User: What is the target, and where does the binder sit on it?

Advisor: It is an Hpt domain-containing protein from Hyphomicrobiales, possibly just one domain of it. The site is mostly helical and mixes charged side chains with nonpolar patches. Structures and binding effects here are computed, so experiments might disagree.

User: The target sequence is: MPIDMQALEKLKRVMGGGDEDLRELIESFLEEAPTLITALEHAYAEADHAGARRAAHSLKSNARDMGAMELGETCACIEGCYVAGNLPAASDIGRAKALHAQAAIELSSMLRRGA

The starting nanobody, numbered sequentially rather than by an antibody scheme, is: QVQLVESGGGLVQPGGSLRLSCAASGSDFIFLKAGWYRQAPGKQRELVAHIRLSGRIKYADSVKGRFTISRDNAKNTVYLQMNSLKPEDTAVYYCNERLLIITAGPGTTLTVIDSWGQGTQVTVSS

Folding the sequences together gives this model.
Amino acid sequence: MPIDMQALEKLKRVMGGGDEDLRELIESFLEEAPTLITALEHAYAEADHAGARRAAHSLKSNARDMGAMELGETCACIEGCYVAGNLPAASDIGRAKALHAQAAIELSSMLRRGA
Amino acid sequence: QVQLVESGGGLVQPGGSLRLSCAASGSDFIFLKAGWYRQAPGKQRELVAHIRLSGRIKYADSVKGRFTISRDNAKNTVYLQMNSLKPEDTAVYYCNERLLIITAGPGTTLTVIDSWGQGTQVTVSS
């Protein structure tokens, strides 16, 4: 599943906010995540290991907050490769891109239905 | 690859109404934000109103209560209903949309862009 709906409902409750606060977080993710994915892909292609690690770390955190658990797990694996002094596979980068696109489509659909 | 088509401007008497439209077409995209800006002669471009994907709306103080922004998601069209028009509303009105563009290819790519319409003249005069 691109988005864990139970995770989003728990996040909403933990924040003490209503639907508006959650919708604003989703908007922020939709606007910011493409930059992080591009940064990850670019840093990977240019062997900027520190930059790739930072982008993967940020994506991991943002994805988990949004309930995009597969994206979060993929980014955690990418980050873990760099922490261990290894290079992730190109297919891991491709998977992160695909999972981000799936999450973005689902999140945007949720906002359109809730508007 | 996304085109914005504006319509609805023109000449109107004070107290009159106009409805501006901005239709988005082209490549696959996810709508994020759309709005209207205006620029009067000799002045800086200013925000009039915007609506976000979340449904949140913001108006400039000078137009609150007189203008209403809305979006028809099925038509990818944003509207600005302008009522109780004043000479001070005379300006070129520009549609702006922030879009997440979906580019097919090896690994789907999503890119945030801002797209602008060509501008439409609104003139409020006796």
């Amino acid at each position: 599943m691109p988005i864990d709906m139970q995770a989003l409902e728990k996040l909403k409750r933990v924040m003490g906010g209503g639907d508006e606060d959650l919708r604003e977080l989703i908007e922020s993710f939709l606007e910011e995540a493409p930059t992080l994915i591009t940064a990850l892909e670019h840093a990977y292609a240019e062997a900027d290991h520190a930059g790739a690690r930072r982008a993967a770390h940020s994506l991991k955190s943002n994805a988990r907050d949004m309930g995009a658990m597969e994206l979060g797990e993929t980014c955690a694996c990418i980050e873990g490769c760099y922490v261990a002094g290894n290079l992730p596979a190109a297919s891991d980068i491709g998977r992160a891109k695909a999972l981000h696109a799936q999450a973005a489509i689902e999140l945007s659909s949720m906002l359109r239905r809730g508007a | 690859q996304v085109q914005l088509v504006e319509s609805g401007g023109g000449l109107v008497q004070p107290g009159g109404s106009l409805r501006l439209s901005c239709a988005a077409s082209g490549s696959d995209f996810i709508f994020l934000k759309a709005g209207w800006y205006r620029q009067a002669p000799g002045k800086q471009r200013e925000l009039v109103a915007h609506i976000r994907l979340s449904g949140r709306i913001k108006y400039a103080d000078s137009v609150k209560g007189r203008f209403t922004i809305s979006r028809d998601n099925a038509k990818n069209t944003v509207y600005l209903q302008m009522n109780s028009l004043k000479p001070e509303d005379t300006a070129v009105y520009y549609c702006n949309e922030r879009l997440l563009i979906i580019t097919a290819g090896p690994g789907t790519t999503l890119t945030v862009i801002d797209s602008w319409g060509q501008g439409t003249q609104v003139t409020v005069s006796s």

What do the nanobody changes Ser54Asn, Arg56His and Leu110Thr do?

Advisor: In CDR2, Ser54 hydrogen-bonds to the target's Arg23 and Glu27, and Arg56 forms a salt bridge with its Glu24. In CDR3, Leu110 rests on target His100 and Ala101. This design is predicted to bind much worse than the start. No reliable pose emerges, so any of the three could be responsible.

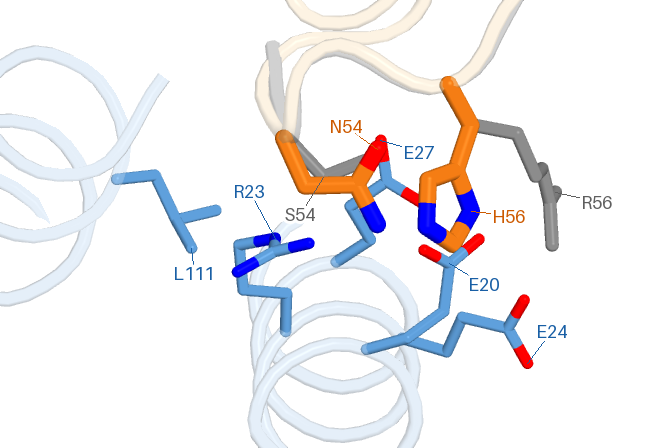
Ser54Asn and Arg56His are overlaid on the earlier pose near target Arg23, Glu24 and Glu27, with old side chains gray, new ones orange and target residues blue. The close-ups each come from a single predicted structure, whose polar contacts are dashed; the text goes by what most predictions agree on, which may be fewer bonds.

User: And Thr109Asn with Leu110Phe?

Advisor: Thr109 grazes target Lys97, next to Leu110's nonpolar contact. The pair is expected to reduce affinity sharply. The pose is uncertain, though a rigid ring may not fit where leucine does.

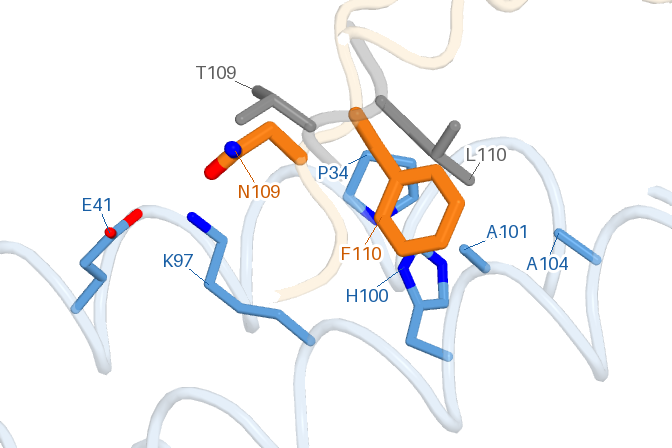
Leu110Phe and Thr109Asn are overlaid on the earlier pose near target Lys97, His100 and Ala101.

User: What about Leu99Tyr, Thr108Gly and Leu110Ala?

Advisor: Leu99 has no steady partner, while Thr108 and Leu110 both touch target Ala101. These changes are predicted to impair binding. The placement is unclear, but trimming two side chains plausibly uncovers that patch.

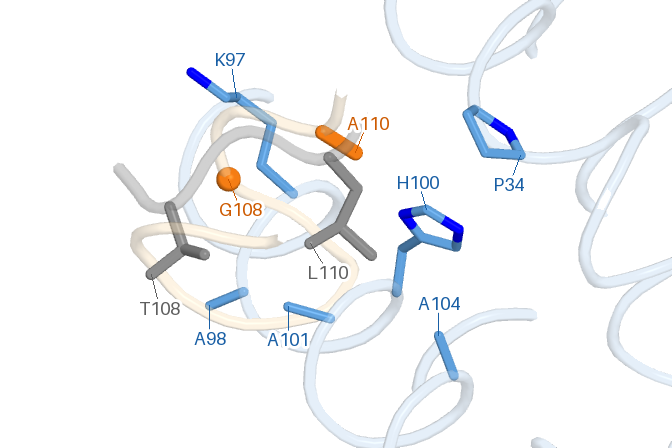
Leu110Ala and Thr108Gly are overlaid on the earlier pose near target His100 and Ala101.

User: Gly55Met, Gly107Asp and Leu110Ser?

Advisor: The glycines brush target Ala115 and Lys97 respectively, and Leu110 covers its His100 and Ala101. The set is expected to hurt badly, and yields no dependable pose. Losing either glycine's flexibility or leucine's nonpolar surface could explain it.

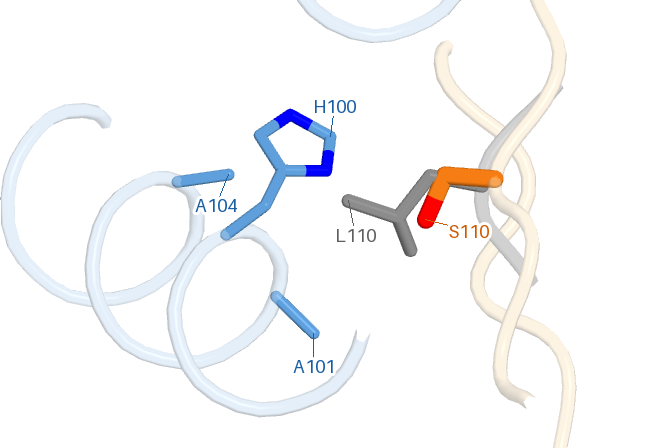
Leu110Ser is overlaid on the earlier pose by target His100, Ala101 and Ala104.

User: How do Arg52Gln and Arg98Lys fare?

Advisor: Both arginines, in CDR2 and CDR3, form salt bridges with target Glu31, and Arg52 also lies against its Glu27. Much worse binding is predicted, with no settled pose. Lysine keeps its charge but glutamine has none, which casts suspicion on position 52.

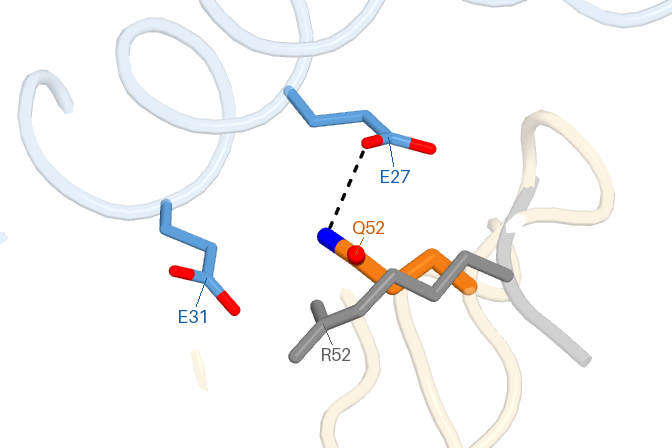
Arg52Gln is shown with target Glu27 and Glu31.

User: What happens with Leu32Phe and Ser54Ile?

Advisor: Leu32, in CDR1, meets target Leu30, and Ser54 bonds to its Arg23 and Glu27. The pair is predicted to impair binding severely. The geometry is unresolved, but isoleucine lacks serine's hydroxyl, and both replacements add bulk.

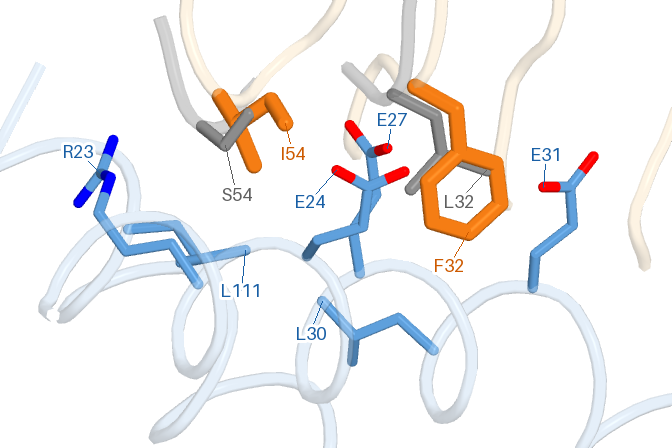
Ser54Ile and Leu32Phe are shown with target Arg23, Glu27 and Leu30.

User: And Phe31Pro with Arg56Phe?

Advisor: Phe31, in CDR1, has no lasting contact, while Arg56 pairs with target Glu24. This design is predicted to bind better and becomes the running best. Pro31 just reaches target Arg112, and Phe56 only skims Glu24, so that salt bridge seems dispensable. The nanobody's Leu32 gains target Glu31, while its Ile30 loses target Ile105. Proline may steady the loop, though its effect isn't isolated.

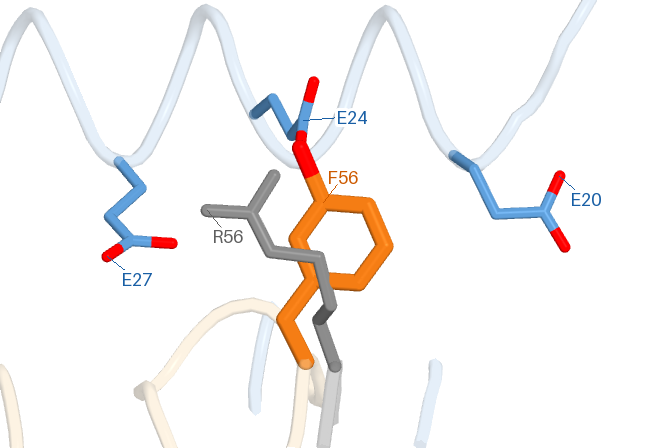
Arg56Phe is shown with target Glu20, Glu24 and Glu27.

User: Building on that, what of Leu53Ile and Thr109Ser?

Advisor: Leu53, in CDR2, sits against target Ser108 and Leu111, and Thr109 lightly touches its Lys97. The pair is expected to enhance affinity, and both changes join the running best. Ile53 keeps those partners and adds target Glu27, while Ser109 still grazes Lys97. Nanobody Ile30 packs against target Ala104, and framework Asn73 hydrogen-bonds to target Arg112, though Thr108 loses its contact with target Ala101. Isoleucine's branching may fit better between the helices.

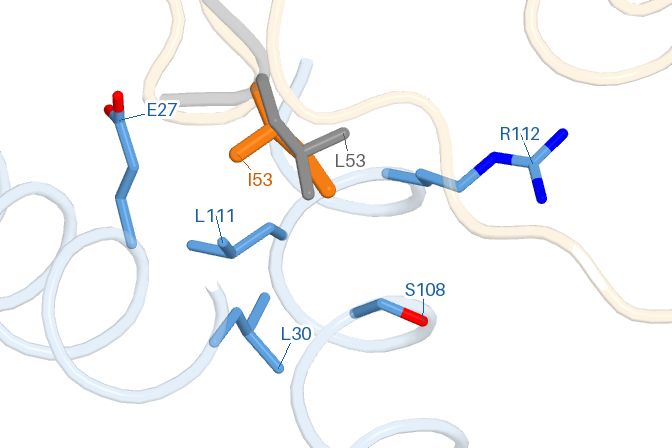
Leu53Ile is shown with target Glu27, Leu30, Ser108, Leu111 and Arg112.

User: What do Arg52Ser and Arg98Met do?

Advisor: Arg52 now forms a salt bridge with target Glu27, and Arg98 with its Glu31. Replacing both is expected to hurt greatly. No credible pose results, perhaps because neither newcomer offers these glutamates a positive charge.

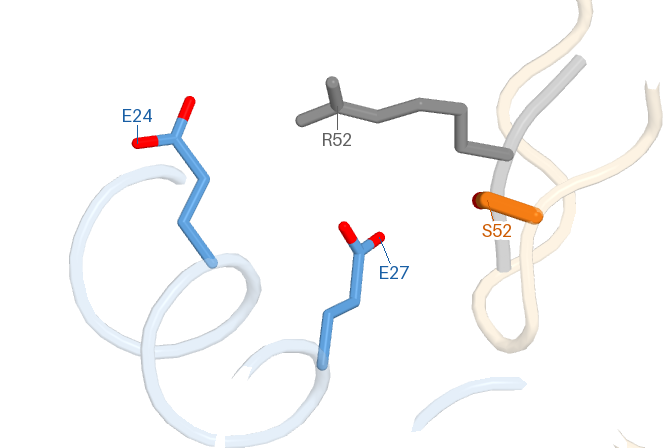
Arg52Ser is shown with target Glu24 and Glu27.

User: Leu100Tyr and Leu110Trp?

Advisor: Both CDR3 leucines touch target Pro34, and Leu110 also covers its His100 and Ala101. The design is predicted to bind far worse. Yet Tyr100 adds target Leu30 and Glu31, hydrogen-bonding to the latter's backbone, and Trp110 trades target Ala101 for Ala104. The rings may shift the nanobody unfavorably: its Leu32 loses target Glu31, and its Arg71 nears the like-charged target Arg23.

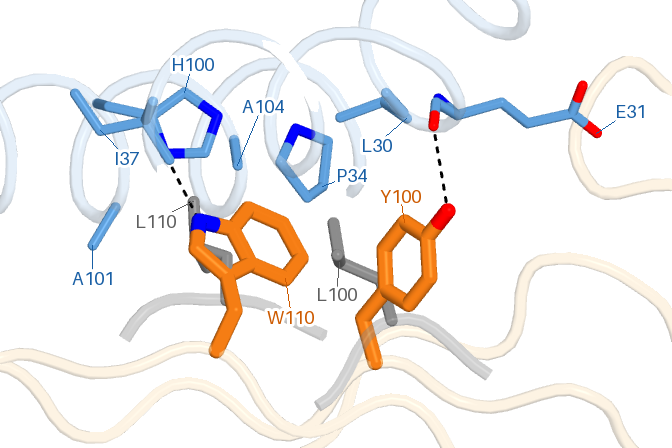
Leu110Trp and Leu100Tyr are shown with target Leu30, Glu31, Pro34, His100 and Ala104.

User: How about Ile30Leu, Ile53Val and Arg98Glu?

Advisor: Ile30 contacts target Ala104 and Ser108, Ile53 its Glu27, Ser108 and Leu111, and Arg98 its Glu31. A large reduction in affinity is expected. With the pose in doubt, altered nonpolar fit and the reversed charge are both candidates.

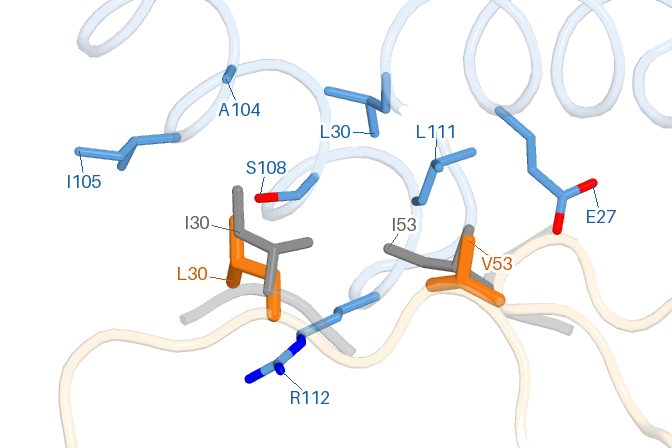
Ile53Val and Ile30Leu are shown with target Glu27, Ala104, Ser108 and Leu111.

User: And Ser54His, Leu110Trp and Val112Leu?

Advisor: Ser54 nestles among target Arg23, Glu24 and Glu27, Leu110 spans its Pro34, His100 and Ala101, and Val112 skims its Glu31 and Pro34. Together they are predicted to impair binding heavily. No clear arrangement appears, and since all three grow, crowding is plausible.

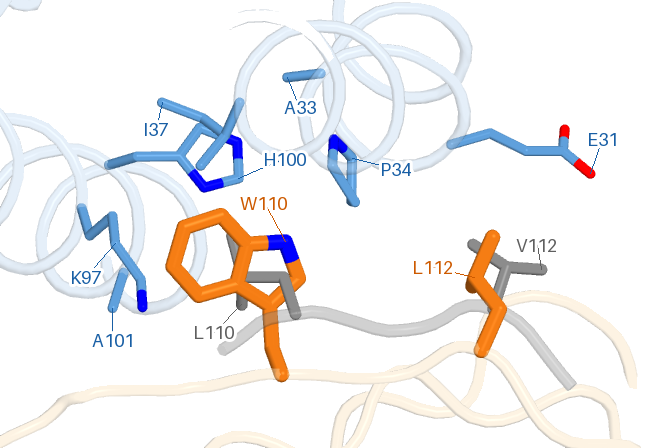
Leu110Trp and Val112Leu are shown with target Glu31, Pro34, His100 and Ala101.

User: What about Ile30Ser with Leu100Tyr?

Advisor: Ile30 leans on target Ala104 and Ser108, and Leu100 on its Pro34. This pair is expected to hurt considerably and gives no trustworthy pose. Serine probably sacrifices nonpolar packing, and tyrosine may be too large.

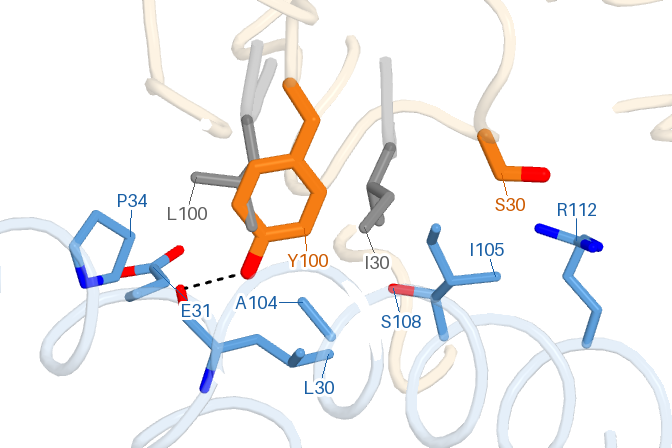
Leu100Tyr and Ile30Ser are shown with target Pro34, Ala104 and Ser108.

User: Arg98Trp and Ser109Asn?

Advisor: Arg98 holds its salt bridge to target Glu31, and Ser109 brushes target Lys97. The design is predicted to bind worse. Trp98 finds no steady partner, Asn109 still brushes Lys97, and nanobody Ile30 loses target Ala104. The lost contacts may matter, with nothing replacing them.

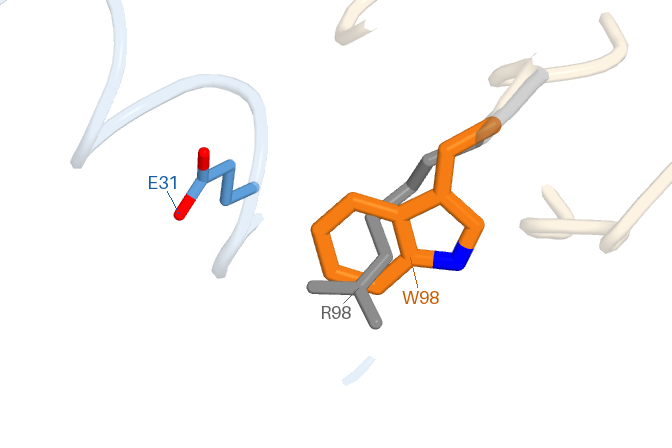
Arg98Trp is shown with target Glu31.

User: What comes of Arg98Glu, Thr108Ile and Val112Ala?

Advisor: Arg98 pairs with target Glu31, Thr108 makes a backbone hydrogen bond with its Lys97, and Val112 makes only glancing contacts. The trio is predicted to improve binding and carries forward into the running best. Glu98 and Ala112 have no steady partners, but Ile108 lies against target Ala101 and Gln102, and nanobody Ile30 regains target Ile105. Added nonpolar packing may be the reason, though no change is isolated. Arg98's salt bridge appears nonessential, making positions 52, 30 and 53 likelier culprits in earlier designs that changed them alongside it.

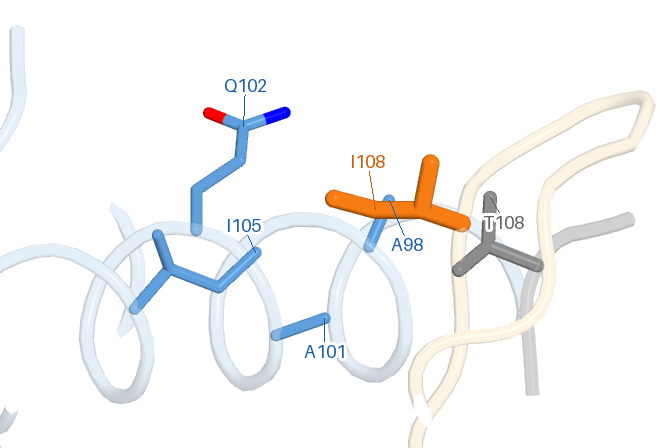
Thr108Ile is shown near target Ala101, Gln102 and Ile105, with the old binder overlaid on the new pose.

User: From there, what do Pro31Phe and Leu110Ala do?

Advisor: Pro31 now presses on target Arg112, and Leu110 on its His100 and Ala101. Affinity is expected to fall steeply. The pose is undetermined, but the pair may loosen CDR1 and strip packing from CDR3.

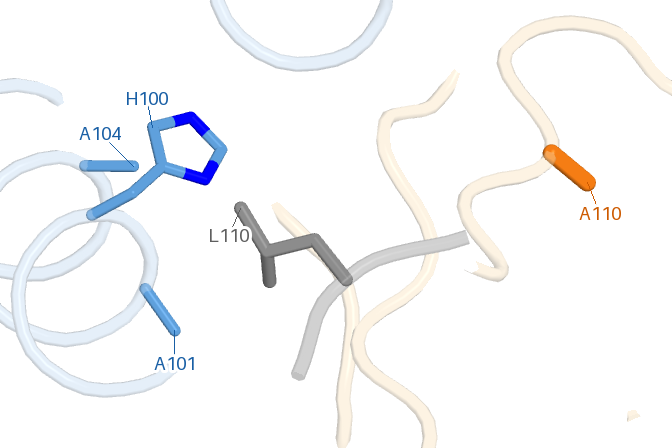
Leu110Ala is overlaid on the earlier pose by target His100, Ala101 and Ala104.

User: And the nanobody's Lys58Asn, Ala104Arg and Ile113Val?

Advisor: Neither Lys58 in CDR2 nor the two CDR3 residues steadily touch the target. The design is predicted to bind much worse, without a convincing pose. The contacts don't explain this.

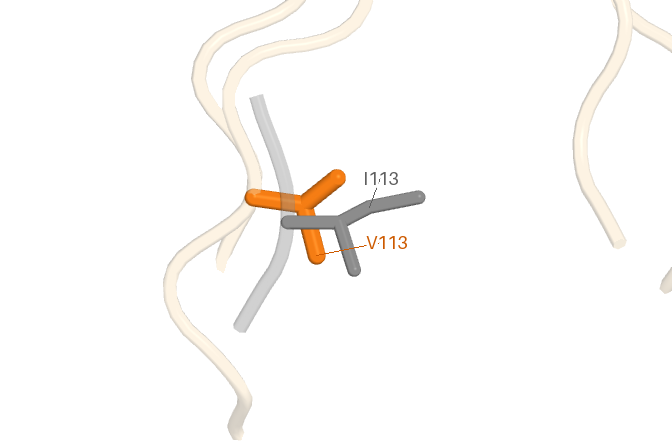
Ile113Val is overlaid on the earlier pose, with no target residue close enough to draw.

User: What about Ile30Tyr, Ile53Leu and Ser54Asn?

Advisor: Ile30 covers target Ala104, Ile105 and Ser108. Ile53 reaches its Glu27, Leu30, Ser108, Leu111 and Arg112, and Ser54 bonds to its Arg23 and Glu27. These changes are predicted to impair binding greatly. No firm pose appears, perhaps because three close fits are disturbed at once.

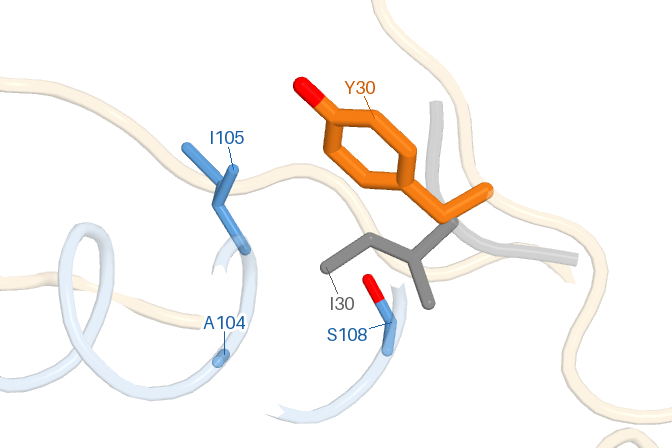
Ile30Tyr is overlaid on the earlier pose by target Ala104, Ile105 and Ser108.

User: Which design is best overall?

Advisor: The one combining Phe31Pro, Leu53Ile, Arg56Phe, Arg98Glu, Thr108Ile, Thr109Ser and Val112Ala. It is predicted to bind far better than the start, with moderate confidence in its interface.

Its sequence is: QVQLVESGGGLVQPGGSLRLSCAASGSDFIPLKAGWYRQAPGKQRELVAHIRISGFIKYADSVKGRFTISRDNAKNTVYLQMNSLKPEDTAVYYCNEELLIITAGPGISLTAIDSWGQGTQVTVSS

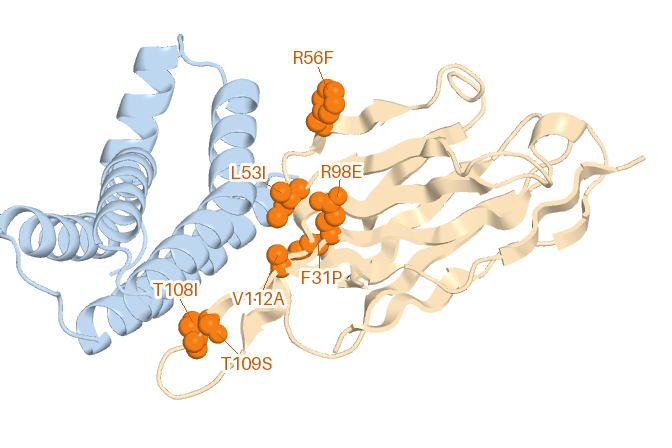
The final complex shows the target pale blue, the binder pale orange and side chains differing from the start as orange spheres.

User: What does this target want from a binder?

Advisor: The predictions favor aliphatic side chains on its helices: nanobody Ile30 on target Ala104, Ile105 and Ser108, Ile53 between target Glu27 and Leu111, Leu32 on target Leu30, Leu100 on target Pro34, and Ile108 and Leu110 around target Ala101. They also favor a positive Arg52 facing target Glu27 and Glu31, a small hydrogen-bonding Ser54 beside Glu27, and Pro31 and Asn73 against target Arg112. Salt bridges from nanobody positions 56 and 98 look optional.

Because changes always come in groups, the cautions are inferences. The predictions argue against removing the nanobody's charge at 52, enlarging 54, placing aromatic rings at 30, 32, 100 or 110, and shrinking Ile30 or Leu110 or making them polar.